The surface this binder covers is a patch of short strands and loops, where exposed proline, alanine and leucine side chains lie alongside positively charged arginine and lysine. It belongs to a coagulation factor XIII B chain-like protein from snakes of the group Colubroidea.

The target sequence, possibly one domain of the protein: MKSWLPLVAAVLLWPGSSSQNACEEPEDIDFGEIVSIEKAKYLENDRVQYSCNPAYVLEGSEWIQCKGQKWTPHPPKCLAPCSITRQQLATKKLFVFGSQRKARLIQSNHNVQFQCNEGYVLVAPSVRKCFDGYMDFPLCISERGKNCSGPPRIENGDIISLSEKLYRSGSSVEFRCQTYYAMEGQNRSFCDNGTWTKVP

The starting design, an 86-residue minibinder: MSREALREIFVRAPGVSKEDKVFFFMLVVAFEYKMKGKTLTEETKKQLDKEFKEEAKYFKKKLGLSDEEIEEIRKDFMDELKYVFQ

Co-folded model of the target and the binder:
Amino acid sequence: MKSWLPLVAAVLLWPGSSSQNACEEPEDIDFGEIVSIEKAKYLENDRVQYSCNPAYVLEGSEWIQCKGQKWTPHPPKCLAPCSITRQQLATKKLFVFGSQRKARLIQSNHNVQFQCNEGYVLVAPSVRKCFDGYMDFPLCISERGKNCSGPPRIENGDIISLSEKLYRSGSSVEFRCQTYYAMEGQNRSFCDNGTWTKVP
Amino acid sequence: MSREALREIFVRAPGVSKEDKVFFFMLVVAFEYKMKGKTLTEETKKQLDKEFKEEAKYFKKKLGLSDEEIEEIRKDFMDELKYVFQ
């Protein structure tokens, strides 16, 4: 007869058997905090809840659970908002669509639509997205700048806009790739005060 | 984070105008309301206007703002609430 008593006794007498299933203290996250009830010890199936600071957006799971002495899934990330200051708008000749040239705070993954001030042409797209504190601003090109001469040629593509001898500041030309080539970047170049913007 | 710590972060923010310091601080306060499940009701607007008036006392003194500057910021803040709560 194989003995079960030594196996059972070893398990029952194992020091700290209950605490051996515990998870370590859950990790802190940047720009957020744990909002569930704090415990001295975290056991199998215990859960911890995270919350982000105001204006931050939670990415991932707000709950994590102790499974097999490990927290799963990984803690979430708190994504930063983007700020649009009045100085940035004034300098760049922009305003936010439907506003009075006001500053704005945009949450991550939210869009904002810009317009150029009168006398400027917006280089598309006008809608920009905030992600984790990063957002770029559209370029506004003055209509009062110097004219441009003919646009530069591109390798493996053609201009499909009508040909002109002179282009006013703020005007643009459209390119199309030749058969078997793919265009990288924008398909338009703008005349900006006598100089064409970067070509595709 | 405490309200006091938040005020100090905005007061010390480099490269930001004193008007925008107050405006962004108050937008964070409005986002706190949204996070707590508030929606943009007339009661919420009234509460946030009251919050603005109390915080304005601190920022007016600390940043040297005029009453006219404070009132302009308040109007801009109240108009922005629709975008916070959308």

The binder's second helix lies across target Pro54, Ala103 and Leu105, while its fourth helix offers acidic side chains to target Arg86, Lys102 and Arg104. Every complex here is modeled, and every binding outcome is a prediction drawn from those models rather than a measurement. Each variant is compared with its parent sequence, the best design so far.

Q: Binder Lys50, in the third helix, has no lasting contact with the target. How does the K50E variant bind compared with the parent sequence?

A: It is predicted to bind about equally, so lysine stays. Glutamate also makes no lasting contact, which probably explains why reversing the charge matters so little.

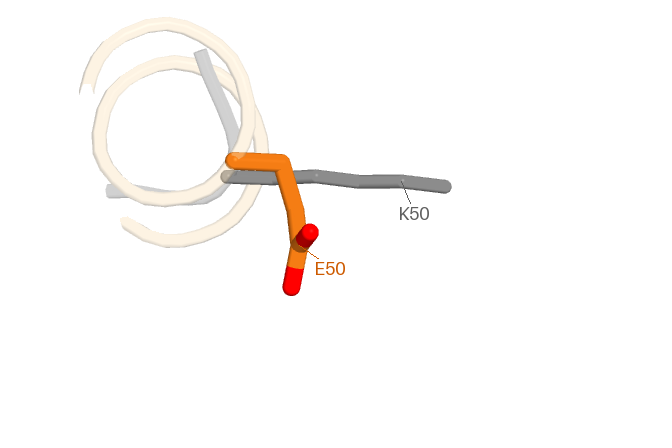
K50E, with the old side chain gray and the new one orange; target residues, blue in the close-ups, are too distant to appear here. Each close-up shows one of several predicted models, with close polar atoms joined by dashes; the discussion ignores those that don't recur across predictions.

Q: Binder Glu32, in the second helix, rests against target Pro54. Would the E32V variant bind more weakly or more strongly?

A: More weakly, by prediction, and it is dropped. Valine still touches Pro54, while binder Asp76 loses its salt bridge to target Lys102. One possible cause is that valine, which branches close to the backbone, suits a helix less well than glutamate.

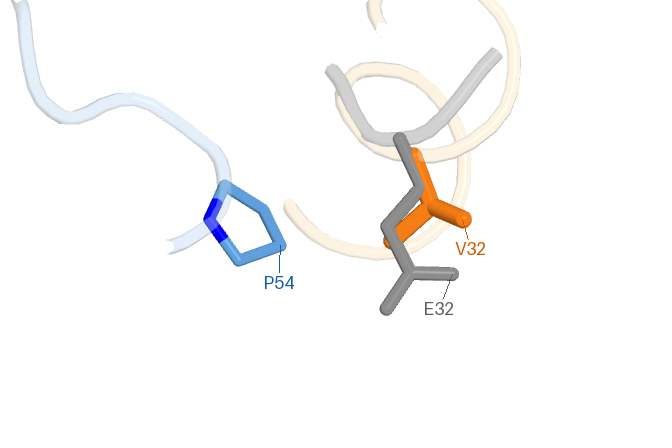
E32V beside target Pro54.

Q: Binder Tyr83, in the fourth helix, lies against target Arg104. Does Y83F push affinity up or down?

A: Predicted affinity moves in neither direction, and tyrosine stays. Phenylalanine keeps the Arg104 contact, suggesting that the hydroxyl adds little. Elsewhere, binder Asp20 stops packing against target Arg86.

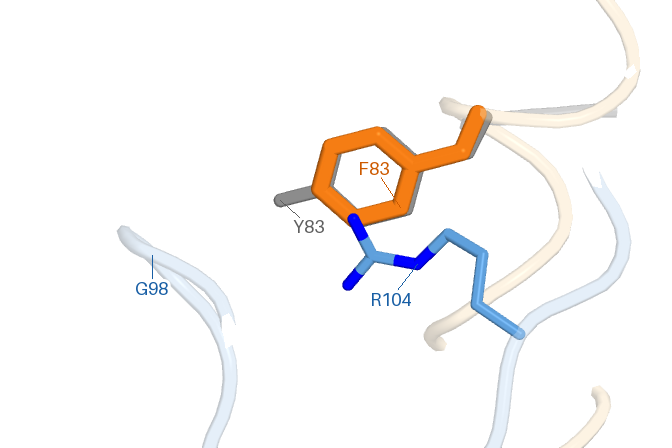
Y83F with target Gly98 and Arg104.

Q: Binder Phe10, in the first helix, makes no persistent contact with the target. Is F10Y harmful or helpful?

A: Helpful, the prediction says, and this variant becomes the parent sequence. Tyrosine makes no persistent contact either. Binder Phe24 loses touch with target Arg104, and binder Asp76 loses its bridge to target Lys102, so the contacts do not explain the gain.

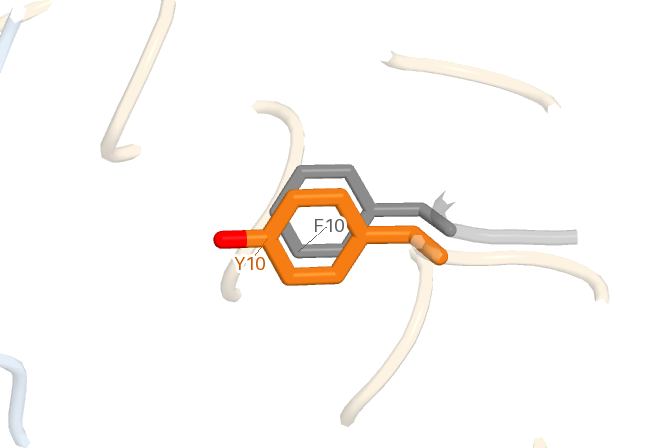
F10Y, with no target residue near enough to draw.

Q: In the second helix, binder Asp20 leans on target Arg86 and hydrogen-bonds to its backbone, while binder Leu27 touches target Leu105. Do D20E and L27E together make a stronger or a weaker candidate?

A: Neither; computed binding is about equivalent, and the pair is set aside. Glu20 keeps those Arg86 contacts and also reaches target Thr85 and Ala103. Glu27 still touches Leu105 and bonds to its backbone, and the contacts lost with F10Y return. The cost of ordering long, charged side chains and stripping away their water may cancel these additions.

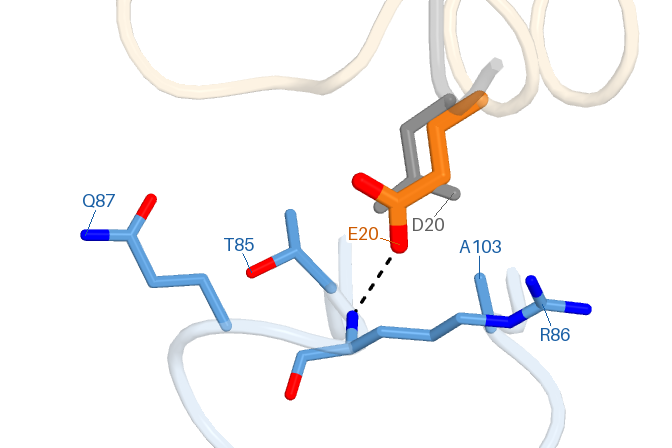
D20E with target Thr85, Arg86, Gln87 and Ala103.

Q: Binder Met1, at the start of the chain, grazes target Glu33 and Asn53. Binder Glu80, in the fourth helix, lies against target Arg104 in a salt bridge. Do M1N and E80Q make the binder less effective?

A: Yes, less effective as modeled, and neither is kept. Asn1 has no stable contact, and Gln80 holds Arg104 only by hydrogen bonding, although binder Asp76 regains its bridge to target Lys102. Losing the charge pairing with Arg104 is a plausible cause, but the mutations cannot be judged separately.

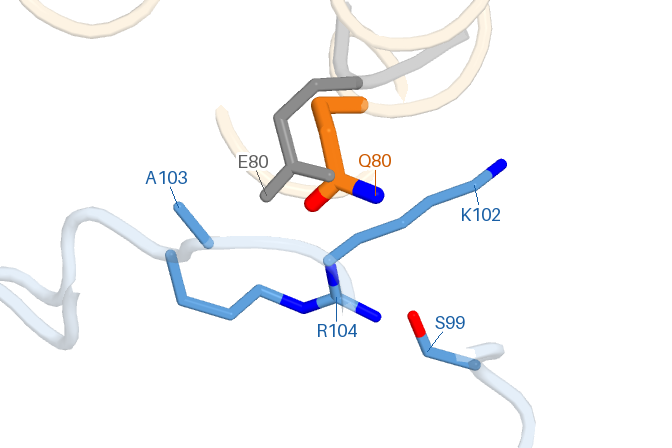
E80Q with target Ser99, Lys102, Ala103 and Arg104.

Q: Binder Phe31, in the second helix, nestles among target Pro54, Ala55, Leu105 and Gln107. How does the F31M variant compare with the parent sequence?

A: It is predicted to bind far more weakly, so phenylalanine stays. Methionine reaches Ala55, Leu105 and Gln107 but misses Pro54, while binder Met1 settles against target Asn53. A flexible chain probably fills this site less well than a flat, rigid ring.

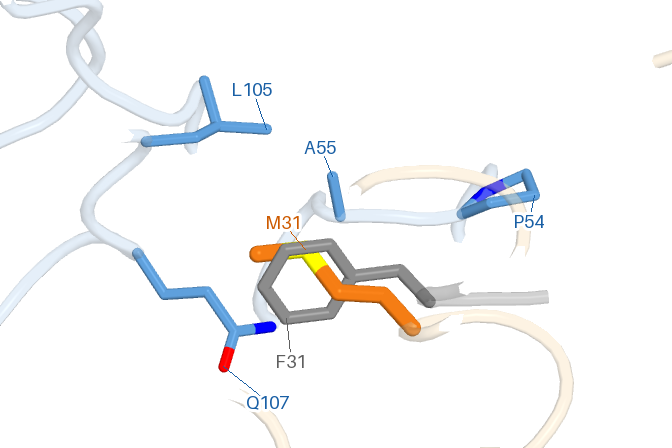
F31M among target Pro54, Ala55, Leu105 and Gln107.

Q: Take the same binder Phe31, with the same neighbors. Would the F31W variant bind more weakly or more strongly?

A: Weaker binding is expected, and the parent sequence stands. Tryptophan touches target Pro54, Ala55 and Gln107 but loses Leu105, while binder Phe24 regains target Arg104. The penalty is smaller than with methionine, suggesting that the site prefers an aromatic ring, ideally of phenylalanine's size.

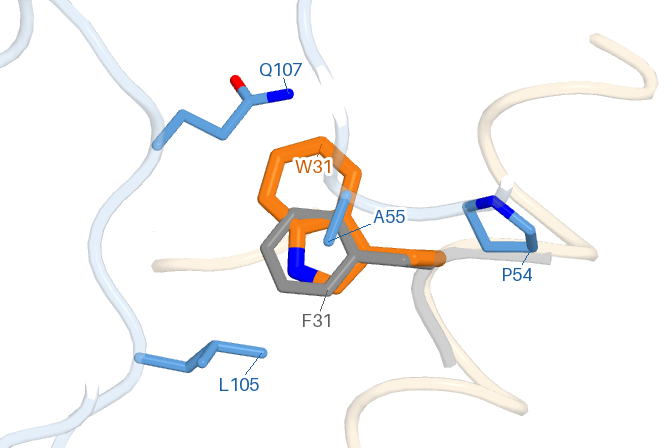
F31W among target Pro54, Ala55, Leu105 and Gln107.

Q: Binder Phe24, in the second helix, fits against target Ser83, Thr85, Ala103 and Leu105. In your opinion, does F24Y move affinity up or down?

A: Predicted affinity goes far down, and the mutation is discarded. Tyrosine keeps Ser83, Ala103 and Leu105, and trades packing against Thr85 for hydrogen bonds to the backbone of target Ile84 and Thr85. Accommodating the hydroxyl may displace the ring, or cost more in lost water contacts than these bonds repay.

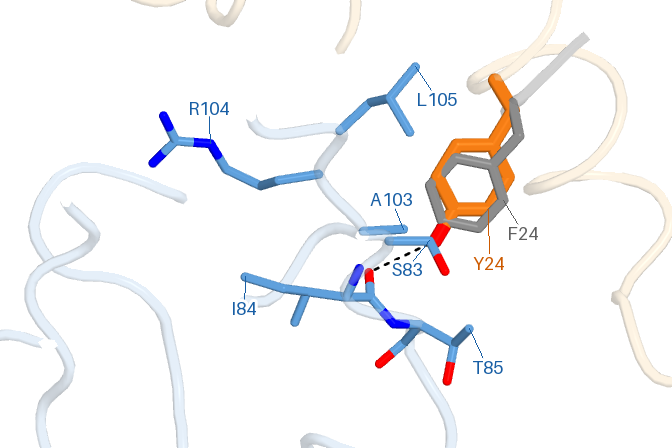
F24Y with target Ser83, Ile84, Thr85, Ala103, Arg104 and Leu105.

Q: Binder Leu27 touches target Leu105, and binder Tyr83 lies along target Arg104. Is a variant with L27T and Y83H a stronger or a weaker candidate?

A: Stronger, as computed, and both mutations are carried forward. Thr27 still meets Leu105, and His83 adds a hydrogen bond to its packing with Arg104. Binder Phe24 regains Arg104, while binder Val28 eases off target Pro54. The smaller side chains may seat the helices better, though this variant alone cannot apportion the credit.

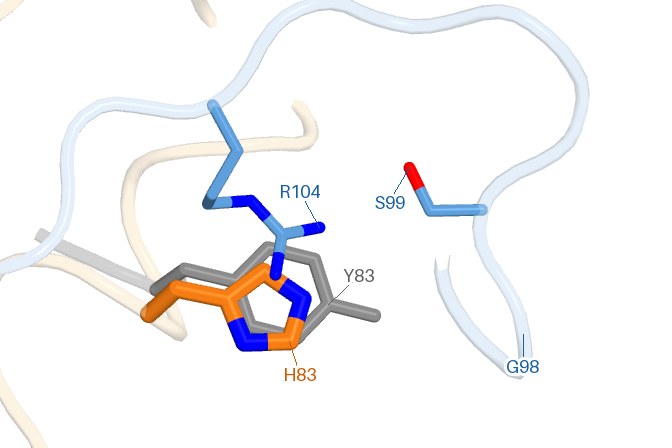
Y83H with target Gly98, Ser99 and Arg104.

Q: Binder Val28, in the second helix, now only brushes target Pro54 and Leu105. Does V28A make the binder less effective?

A: No, it is predicted to be more effective, and alanine joins the parent sequence. Its own contacts are just as faint, but others rearrange. Binder Met1 gains a backbone hydrogen bond to target Glu33 and packs against target Asn53. Target Pro54 gains binder Leu6 and loses binder Phe31 and Met35, and binder Glu80 stops packing against target Arg104. Small and well suited to helices, alanine may let the binder settle with its first helix closer to the target.

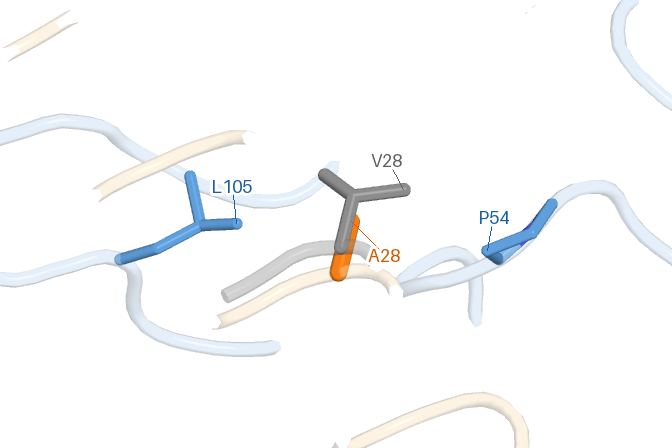
V28A with target Pro54 and Leu105.

Q: Binder Val16, in the loop between the first two helices, skims target Thr85. Is V16N harmful or helpful?

A: Harmful to predicted binding, so valine stays. Asparagine also skims Thr85, and binder Glu80 resumes packing against target Arg104. These contacts leave the decline unexplained.

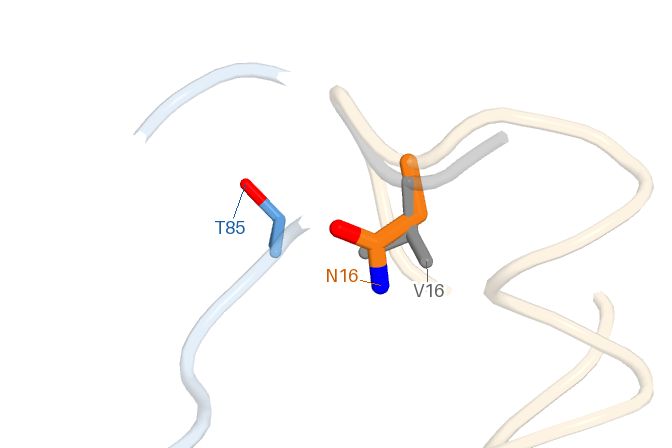
V16N near target Thr85.

Q: Binder Phe23, in the second helix, rests on target Ala103. How does the F23Y variant bind relative to the parent sequence?

A: About the same in the model, so it is not adopted. Tyrosine keeps the contact and hydrogen-bonds to the backbone of Ala103. There seems to be room for a hydroxyl here, but its bond may merely replace one with water.

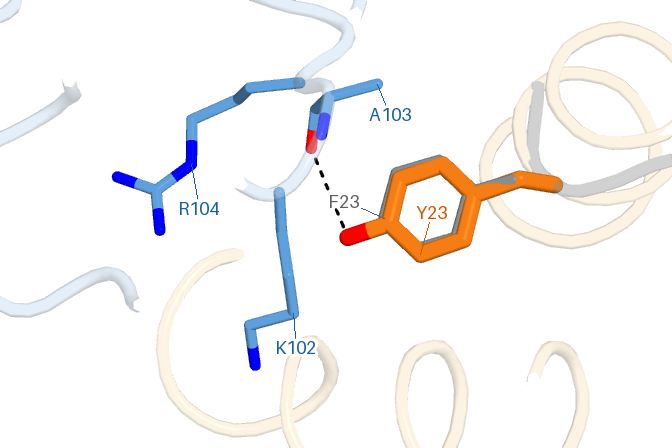
F23Y with target Lys102, Ala103 and Arg104.

Q: Binder Thr27 sits against target Leu105. Would T27L, which restores the starting residue, bind more weakly or more strongly?

A: More weakly, according to the prediction, and threonine is retained. Leucine also touches Leu105, and binder Glu80 again packs against target Arg104. This variant isolates position 27 and shows that threonine is preferred in the current sequence, perhaps because it fits a tight space better. The separate contribution of binder His83 remains unknown.

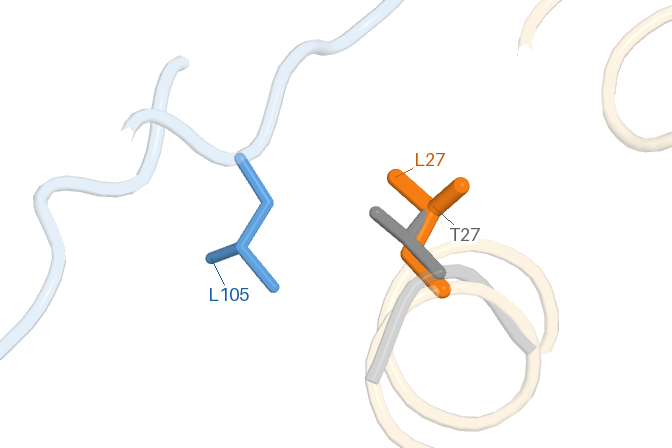
T27L beside target Leu105.

Q: In the first helix, binder Leu6 presses on target Pro54, and binder Tyr10 just reaches target Leu105. Do L6F and Y10D make a stronger or a weaker candidate?

A: A weaker one is predicted, and both are dropped. Phe6 meets target Tyr56 instead of Pro54, and Asp10 has no sustained contact. Uncovering Pro54, placing a charge near a nonpolar patch, or both could be responsible.

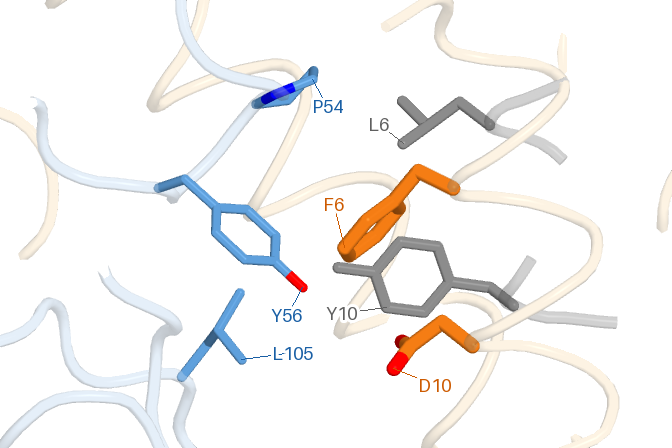
L6F and Y10D with target Pro54, Tyr56 and Leu105.

The best design overall carries F10Y, L27T, V28A and Y83H, and is predicted to bind far better than the start, with a confidently modeled interface.

Its sequence: MSREALREIYVRAPGVSKEDKVFFFMTAVAFEYKMKGKTLTEETKKQLDKEFKEEAKYFKKKLGLSDEEIEEIRKDFMDELKHVFQ

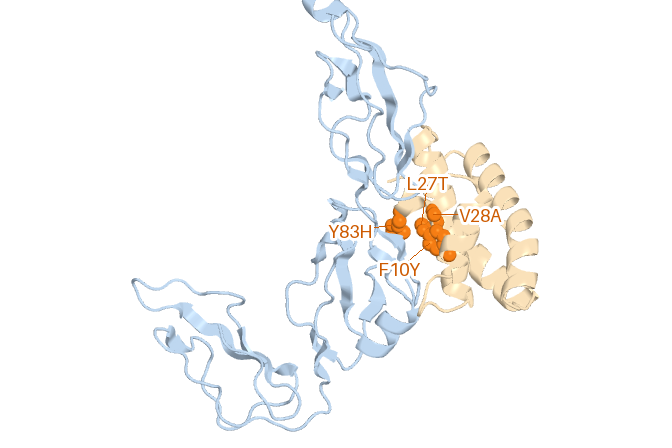
The final complex, with the target pale blue, the binder pale orange and the side chains that differ from the start as orange spheres.

For this target, the predictions favor a second helix with phenylalanine at binder positions 24 and 31. Phe24 covers target Ser83, Thr85 and Ala103 through Leu105, while Phe31 meets target Ala55, Leu105 and Gln107. Between them, small residues are preferred: threonine at 27 and alanine at 28. Binder position 23 accepts either phenylalanine or tyrosine against target Ala103.

Around that core, the favored design meets positive charge with acidic side chains. Binder Glu19 and Asp20 pair with target Arg86, binder Asp79 with target Lys102, and binder Glu80 with both Lys102 and Arg104. A ring at binder position 83, here histidine, also lies against Arg104. On the other side, binder Met1, Leu6 and Glu32 cover target Pro54, and tyrosine is favored at binder position 10 despite little direct contact.

The predictions argue most strongly against tyrosine at binder position 24 and methionine at 31. They also disfavor tryptophan at 31, leucine at 27, valine at 32, asparagine at 16, and the pairs M1N with E80Q and L6F with Y10D. Extra hydrogen bonds to the target are no guarantee of better predicted binding; the fit of the central rings and the small side chains between them appears to matter more.